A tryptophan, the only one in the target, lay in a loop at the binding site, which also took in a short stretch of helix and several strands. The target was a TonB C-terminal domain-containing protein from Spirosoma pollinicola, possibly represented here by a single domain, and the binder was a 122-residue nanobody. No binding was measured: the structures were predicted, and every outcome was inferred from them.

Target sequence: MNPFGTYLRQNMKYPQAARQAQKEGKVFVNFIVNERGGIEEARVLKSLDSELDAEAVRLVQRMPAWTPGKVNGSVVACRYNLPIPFDL

Starting nanobody sequence: QVQLQESGGGLVQAGGSLRLSCAVSGSLSDLNVMDWYRQAPGKQRELVASLIDGTLTDYADSVKGRFTITRDNAKNTVYLQMNSLKPEDTAVYYCHALNYDRLFSTDDANYWGQGTQVTVSS

Folding the sequences together gives this model.
Amino acid sequence: MNPFGTYLRQNMKYPQAARQAQKEGKVFVNFIVNERGGIEEARVLKSLDSELDAEAVRLVQRMPAWTPGKVNGSVVACRYNLPIPFDL
Amino acid sequence: QVQLQESGGGLVQAGGSLRLSCAVSGSLSDLNVMDWYRQAPGKQRELVASLIDGTLTDYADSVKGRFTITRDNAKNTVYLQMNSLKPEDTAVYYCHALNYDRLFSTDDANYWGQGTQVTVSS
């Protein structure tokens, strides 16, 4: 099992109203990984559902530190796009 | 391991076009997000275009309507078509890829190319 899938399975709190309405899909989250690998400025690229959007942002904000990006050997802060899948 | 190599940069007059290529060693299907970034002298690296899960595209506001990201699985290559170029587009352009399967492992999930220079003269 890949570690990202394990993270989602162990940490996702599927919103109850979304589960009852059988809402599924991917929420695309844009965020910064700073020079220490921490997550900053997480936001939704395109709204799918307000509760799923909020859960996706929460999941991104709680991720373990990323390996920071490097350009020509120098550590840099970078902005990333990451899909968060919600499947029932 | 996956390696990314950019090509297609160069000098172009304002209003012109260029197409950047990012050749991928390894399987393109293992890469979940393919991106183009750029970095101008003295500026932070900027995400300009994303192709997410092979279907969703997203662009920085500064390039919307002018740049298009695509991929060709048969050639194992990702492209950035840049039209209506402006001097402000002058930067080193970097190809980037993300493999979800490697997030939070001991291996780096991010792959970066070495960059290709684009210079737009007025």

Residues were numbered sequentially along each chain, without an antibody numbering scheme. At the start, the nanobody's CDR3 loop met the target's Trp66 and helical Phe4, while CDR2 lay against strand residues including Lys26, Phe28 and Asn81. The nanobody's framework also took part, with Tyr37 hydrogen-bonding to the backbone of the target's Arg79. Each trial altered the working design, meaning the best nanobody so far, and was compared with it.

Trial 1 put leucine in place of Phe104 in CDR3, and the design ranked about the same. The phenylalanine had rested against the target's Pro3, Phe4, Tyr7, Met63 and Pro64, and leucine reached all but Pro3. Elsewhere, the binder's Leu56 gained contact with the target's Lys46, and its Tyr100 hydrogen-bonded to the backbone of the target's Pro83. This greasy patch seemed to accept either hydrophobic side chain. Phe104 stayed.

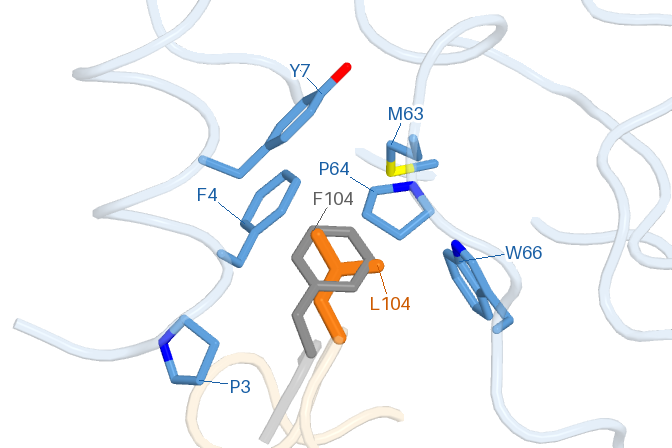
Leucine in place of Phe104 near the target's Phe4, Tyr7 and Met63, with the old side chain gray, the new one orange and target residues blue. In every panel, a dashed line is a polar contact in that particular model; the text counts only contacts that most of the models share.

In trial 2, asparagine in place of Asp53 in CDR2 was predicted to weaken binding. Aspartate had formed a salt bridge with the target's Lys26, whereas asparagine only grazed Lys26 and Pro83. Because the two side chains are similar in size, the missing negative charge was the likely cause, and Asp53 was retained.

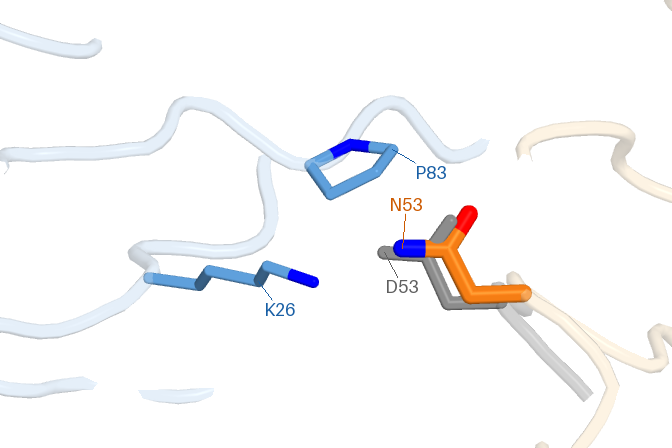
Asparagine in place of Asp53, beside the target's Lys26 and Pro83.

With glycine in place of Asp101 in CDR3, the design in trial 3 ranked worse. Aspartate had leaned against the target's Asn2 and hydrogen-bonded to it, but glycine made only glancing contact with Asn2 and Pro3. The binder's Ile52 also lost touch with the target's Asn81. Removing the side chain may have cost useful contact or made the loop too flexible, and the change was dropped.

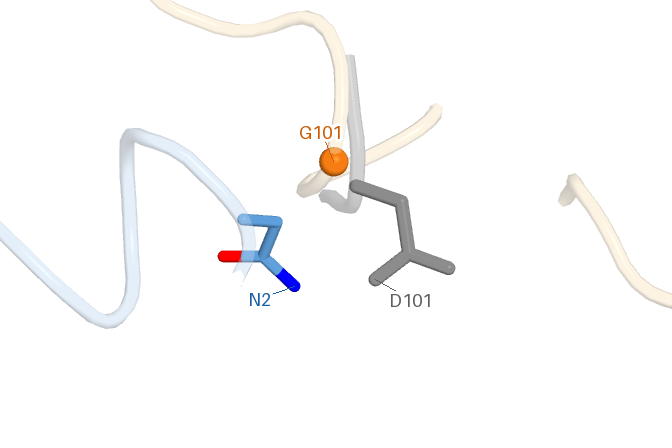
Glycine in place of Asp101, near the target's Asn2.

Trial 4 combined isoleucine in place of Tyr100 with glutamine in place of Asn110, both in CDR3, and was predicted to bind better. Isoleucine kept the tyrosine's contacts with the target's Phe4 and Leu82 but lost Pro83. Asparagine had only skimmed the target's Trp66, Thr67 and Tyr80, while glutamine, one carbon longer, lay against Tyr80 and hydrogen-bonded to it and to the Thr67 backbone. The binder's Asp53 also gained close contact with the target's Lys26. The new hydrogen bonds offered a plausible explanation, although this trial could not separate the changes. Both entered the working design.

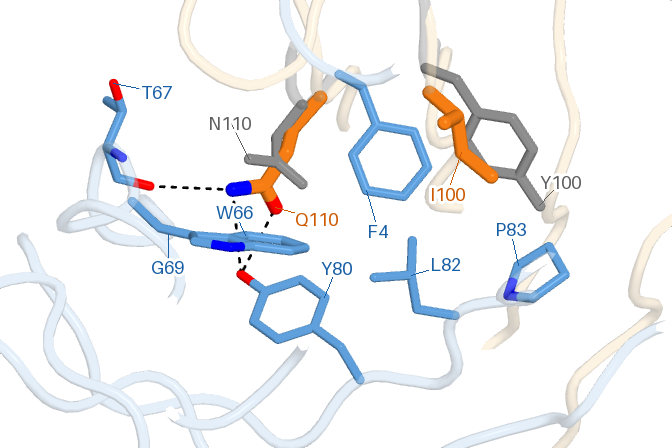
Isoleucine in place of Tyr100 and glutamine in place of Asn110, with the target's Phe4, Thr67, Tyr80 and Leu82.

Threonine in place of Ser50 in CDR2, tested in trial 5, left the nanobody less likely to bind, by the model. It preserved serine's hydrogen bond to the target's Asn81 and added packing against that residue. However, the binder's Ile52 lost contact with Asn81, and Asp53 lost its snug fit against the target's Lys26. The extra methyl group may have nudged the rest of CDR2 out of position, so Ser50 stayed.

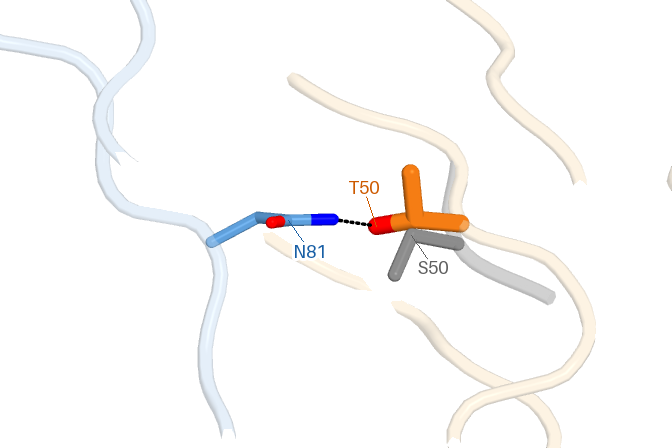
Threonine in place of Ser50, next to the target's Asn81.

In trial 6, glycine in place of Thr106 in CDR3 left the ranking essentially unchanged. Neither residue made lasting contact with the target, which suggested that this side chain contributed little to the interface. The working design kept threonine.

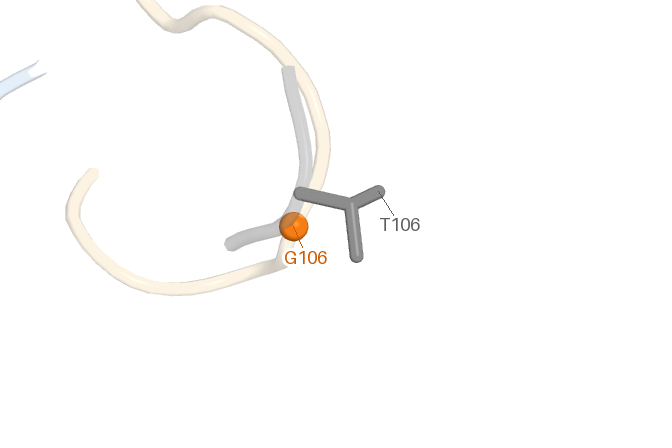
Glycine in place of Thr106, with no target residue near enough to be drawn.

Trial 7 placed proline in place of Ser50 and ranked far worse. Lacking a hydroxyl group, proline lost the hydrogen bond to the target's Asn81 and scarcely reached that residue. The binder's Asp53 again lost its close packing with the target's Lys26. Proline's rigid ring may also have distorted the backbone, and the change was discarded.

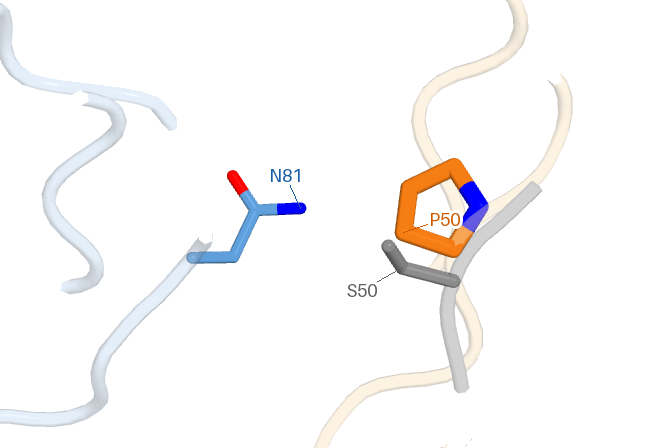
Proline in place of Ser50, beside the target's Asn81.

Phenylalanine in place of Asp53 was predicted to weaken binding greatly in trial 8. The ring touched the target's Lys26 and Pro83, as aspartate had in the working design, but could not form the salt bridge. The binder's Ile52 also lost contact with the target's Asn81. Together with the asparagine result, this suggested that the position needed a charged partner for the lysine. Asp53 remained.

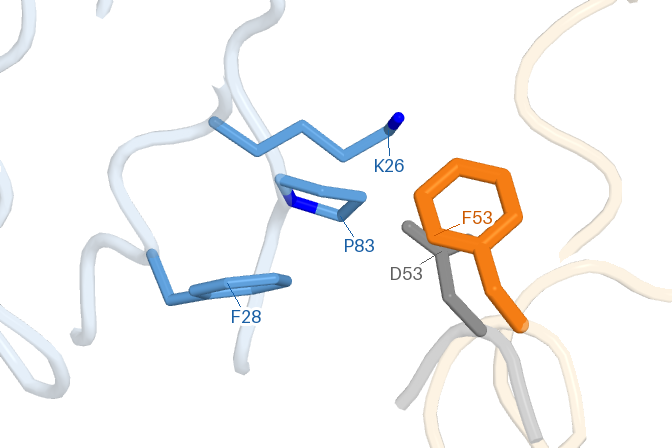
Phenylalanine in place of Asp53, with the target's Lys26, Phe28 and Pro83.

Trial 9 paired glutamine in place of Thr106 with tyrosine in place of Gln110, and the design was predicted to bind worse. Position 106 still made no persistent contact. Tyr110 kept the hydrogen bond to the backbone of the target's Thr67 and lay against Trp66 and Thr67, but gave up both the packing and the hydrogen bond with Tyr80. The binder's Leu98 lost the target's Trp66, while its Leu47 gained the target's Arg79. Losing Tyr80 was a plausible cause, though neither change was tested alone. Neither was kept.

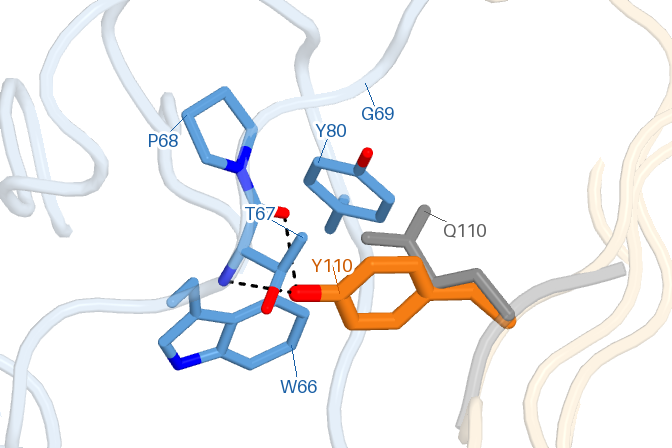
Tyrosine in place of Gln110, among the target's Trp66, Thr67 and Tyr80.

In trial 10, tyrosine in place of Ile52 in CDR2 made the design much less likely to bind, by the model. Isoleucine had fitted against the target's Phe28, Asn81 and Pro83. Tyrosine kept the first two and added a hydrogen bond to Asn81, but lost Pro83, and the neighboring Asp53 no longer sat closely against the target's Lys26. The space seemed better suited to a compact, branched side chain, and Ile52 was retained.

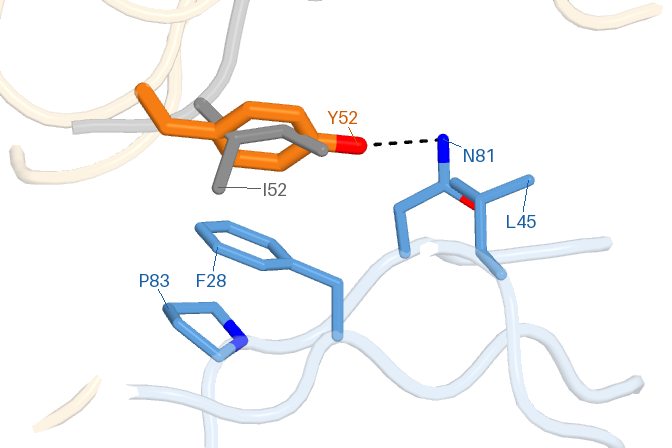
Tyrosine in place of Ile52, near the target's Phe28, Asn81 and Pro83.

Trial 11 introduced phenylalanine in place of Leu103 in CDR3, and the result ranked far worse. Leucine had nestled against the target's Phe4 and Trp66, and phenylalanine kept both while adding Met63. The contacts alone did not explain the drop, though the larger, flat ring may have fitted poorly among these residues. Leu103 stayed.

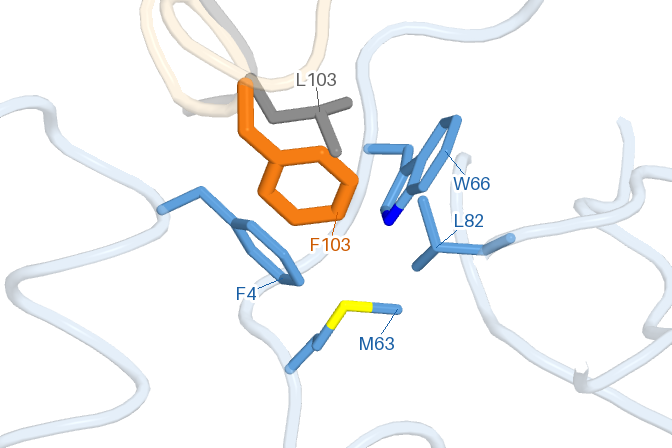
Phenylalanine in place of Leu103, with the target's Phe4, Met63, Trp66 and Leu82.

With tryptophan in place of Leu103, the design in trial 12 was predicted to bind much worse. Like phenylalanine, it added the target's Met63 to leucine's contacts with Phe4 and Trp66. The shared outcome of the two aromatic residues suggested a hydrophobic pocket of limited size, and leucine was again kept.

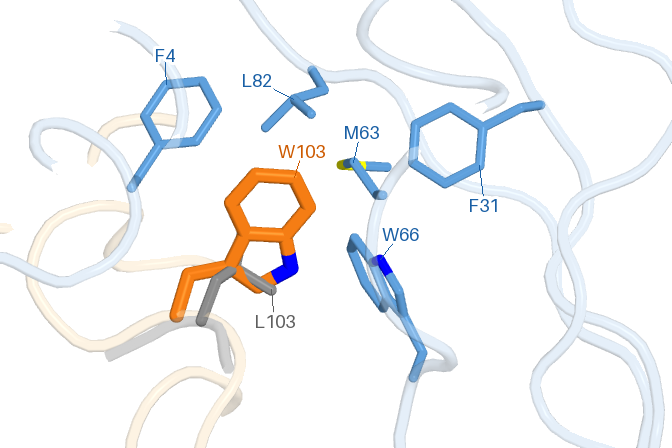
Tryptophan in place of Leu103, with the target's Phe4, Phe31, Met63, Trp66 and Leu82.

Glutamate in place of Asp101, in trial 13, had no clear effect on predicted binding. The longer side chain still touched the target's Asn2 but no longer hydrogen-bonded to it, so that bond appeared dispensable. The working design was left unchanged.

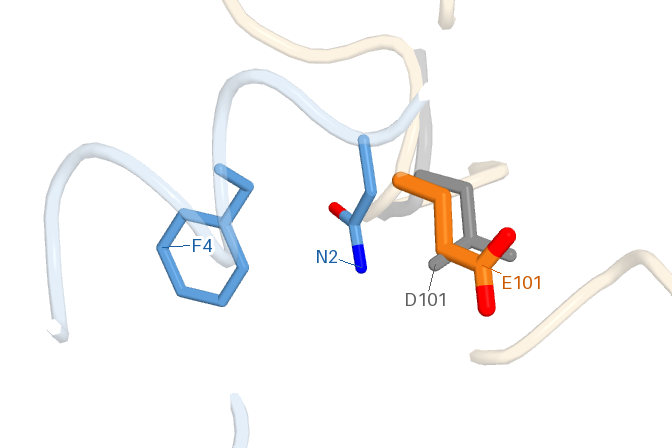
Glutamate in place of Asp101, near the target's Asn2 and Phe4.

Trial 14 put tyrosine in place of Ile100 and was predicted to strengthen binding. The restored ring reached the target's Pro83 as well as Phe4 and Leu82, probably covering this hydrophobic surface more fully, although the binder's Asp53 lost its close packing with the target's Lys26. Tyr100 was carried forward. The working design now differed from the start only by Gln110, which showed that glutamine had supplied the gain in trial 4, despite the accompanying isoleucine.

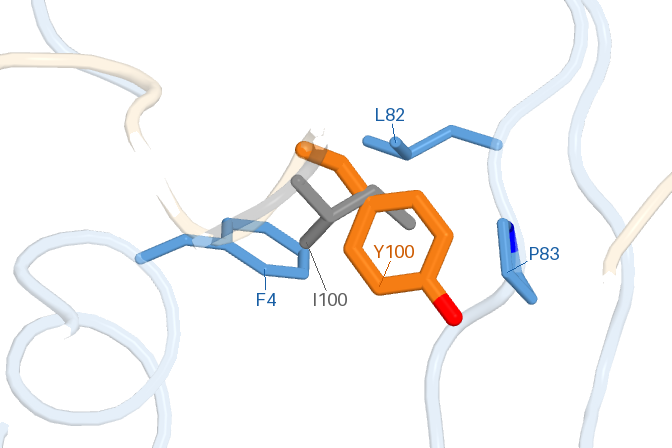
Tyrosine in place of Ile100, with the target's Phe4, Leu82 and Pro83.

In trial 15, phenylalanine in place of Leu56 in CDR2 ranked better. Leucine had contacted the target's Phe28, and phenylalanine reached both Phe28 and Lys46. A broad ring can lie against another aromatic ring and along a lysine's hydrocarbon stem, which may explain why it suited these strands. Phe56 joined the working design.

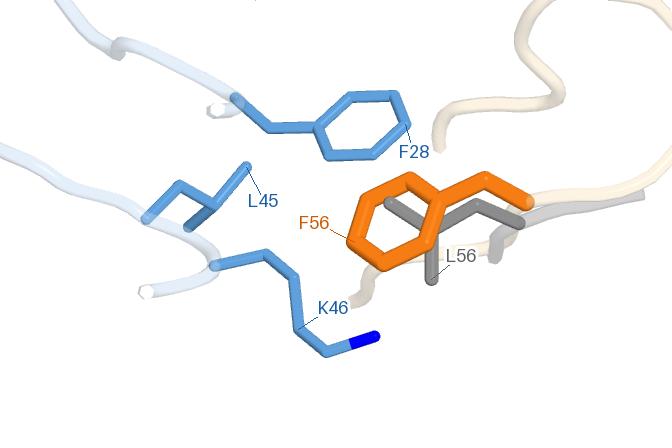
Phenylalanine in place of Leu56, beside the target's Phe28, Leu45 and Lys46.

Serine in place of Asp101 left the design in trial 16 about as likely to bind, by the model. It stayed in contact with the target's Asn2 without aspartate's hydrogen bond or charge. Given the glutamate and glycine results, having a side chain against Asn2 seemed to matter more than either feature. Asp101 was retained.

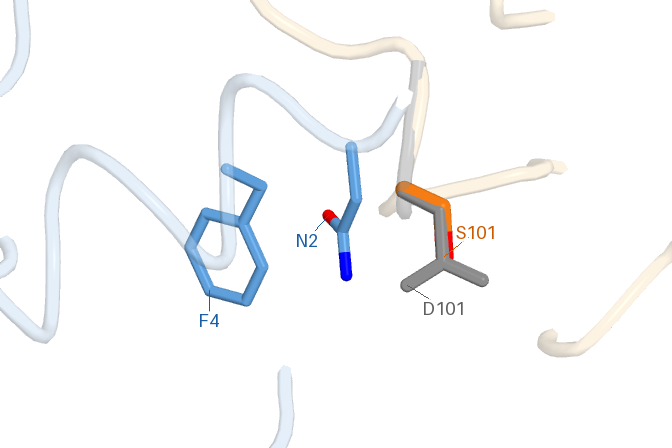
Serine in place of Asp101, near the target's Asn2 and Phe4.

Trial 17 combined methionine in place of Tyr100 with phenylalanine in place of Gln110, and was predicted to weaken binding sharply. Methionine reached the same target residues as tyrosine: Phe4, Leu82 and Pro83. Phe110 touched the target's Trp66, Pro68 and Tyr80 but could not reproduce glutamine's hydrogen bond to Tyr80. The binder's Leu47 and Asp101 also lost packing with the target's Tyr80 and Asn2, respectively. The missing hydrogen bond echoed trial 9, but either change could have been responsible, and both were discarded.

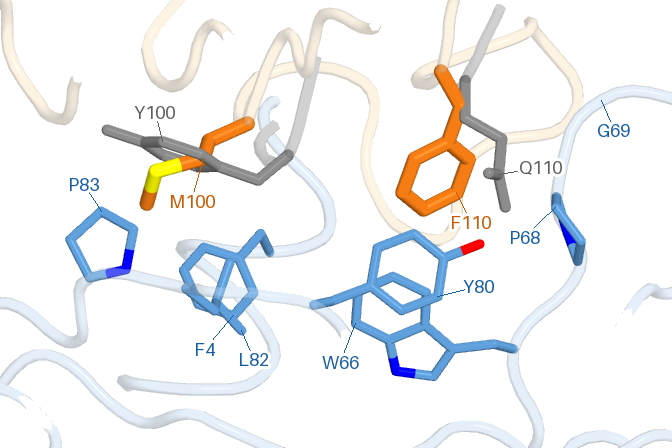
Phenylalanine in place of Gln110 and methionine in place of Tyr100, with the target's Phe4, Trp66, Tyr80 and Pro83.

With glycine in place of Ser50 and isoleucine in place of Ser105 in CDR3, the design in trial 18 ranked far worse. Glycine lost the hydrogen bond to the target's Asn81 and made no stable contact. Isoleucine kept Ser105's contact with the target's Pro3 and added Met1, while the binder's Tyr37 lost the target's Cys78. The drop was consistent with the earlier sensitivity of position 50, although isoleucine could not be excluded as a cause. Both serines stayed.

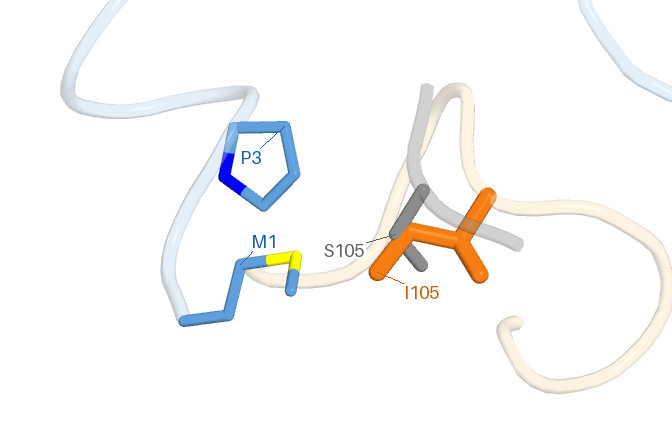
Isoleucine in place of Ser105, beside the target's Met1 and Pro3.

Trial 19 tested glutamate in place of Asp101 on the updated working design, and it ranked about the same. As in trial 13, contact with the target's Asn2 survived without the hydrogen bond. Aspartate was kept.

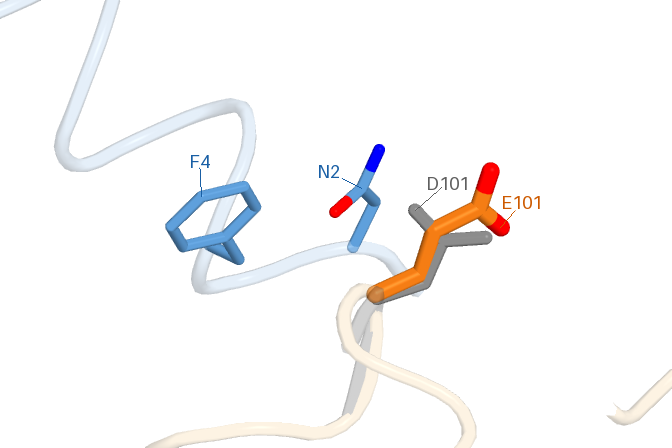
Glutamate in place of Asp101, with the target's Asn2 and Phe4.

The best design overall came from trial 15 and carried phenylalanine in place of Leu56 and glutamine in place of Asn110. It ranked far better than the start, and its interface was predicted with confidence.

Final nanobody sequence: QVQLQESGGGLVQAGGSLRLSCAVSGSLSDLNVMDWYRQAPGKQRELVASLIDGTFTDYADSVKGRFTITRDNAKNTVYLQMNSLKPEDTAVYYCHALNYDRLFSTDDAQYWGQGTQVTVSS

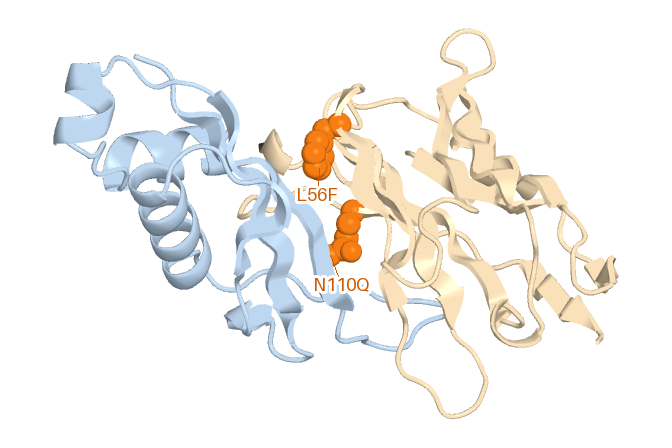
The whole final complex, with the target pale blue, the binder pale orange and the side chains that differ from the start as orange spheres.

The predictions favored a binder that covered the target's hydrophobic surface with side chains of well-matched size. In CDR3, that meant tyrosine at 100 across the target's Phe4, Leu82 and Pro83, leucine at 103 against Phe4 and Trp66, and phenylalanine or leucine at 104 by Tyr7 and Met63. In CDR2, it meant isoleucine at 52 and phenylalanine at 56, both against the target's Phe28. Framework residues, including Tyr37, Arg45 and Trp112, supplied further contacts around the target's Val71, Cys78 and Arg79, but were never varied.

The favored polar partners were serine at 50 for the target's Asn81, aspartate at 53 for Lys26, and glutamine at 110 for Tyr80. Position 101 accepted aspartate, glutamate or serine, and 106 tolerated glycine. The predictions argued against replacing Ser50, removing the charge at 53, placing glycine at 101, or putting aromatic rings at 52 or 103. Rings at 110 also fared poorly, though only in paired changes. Extra contacts alone did not ensure better predicted binding, and added bulk was favored only where there appeared to be room for it.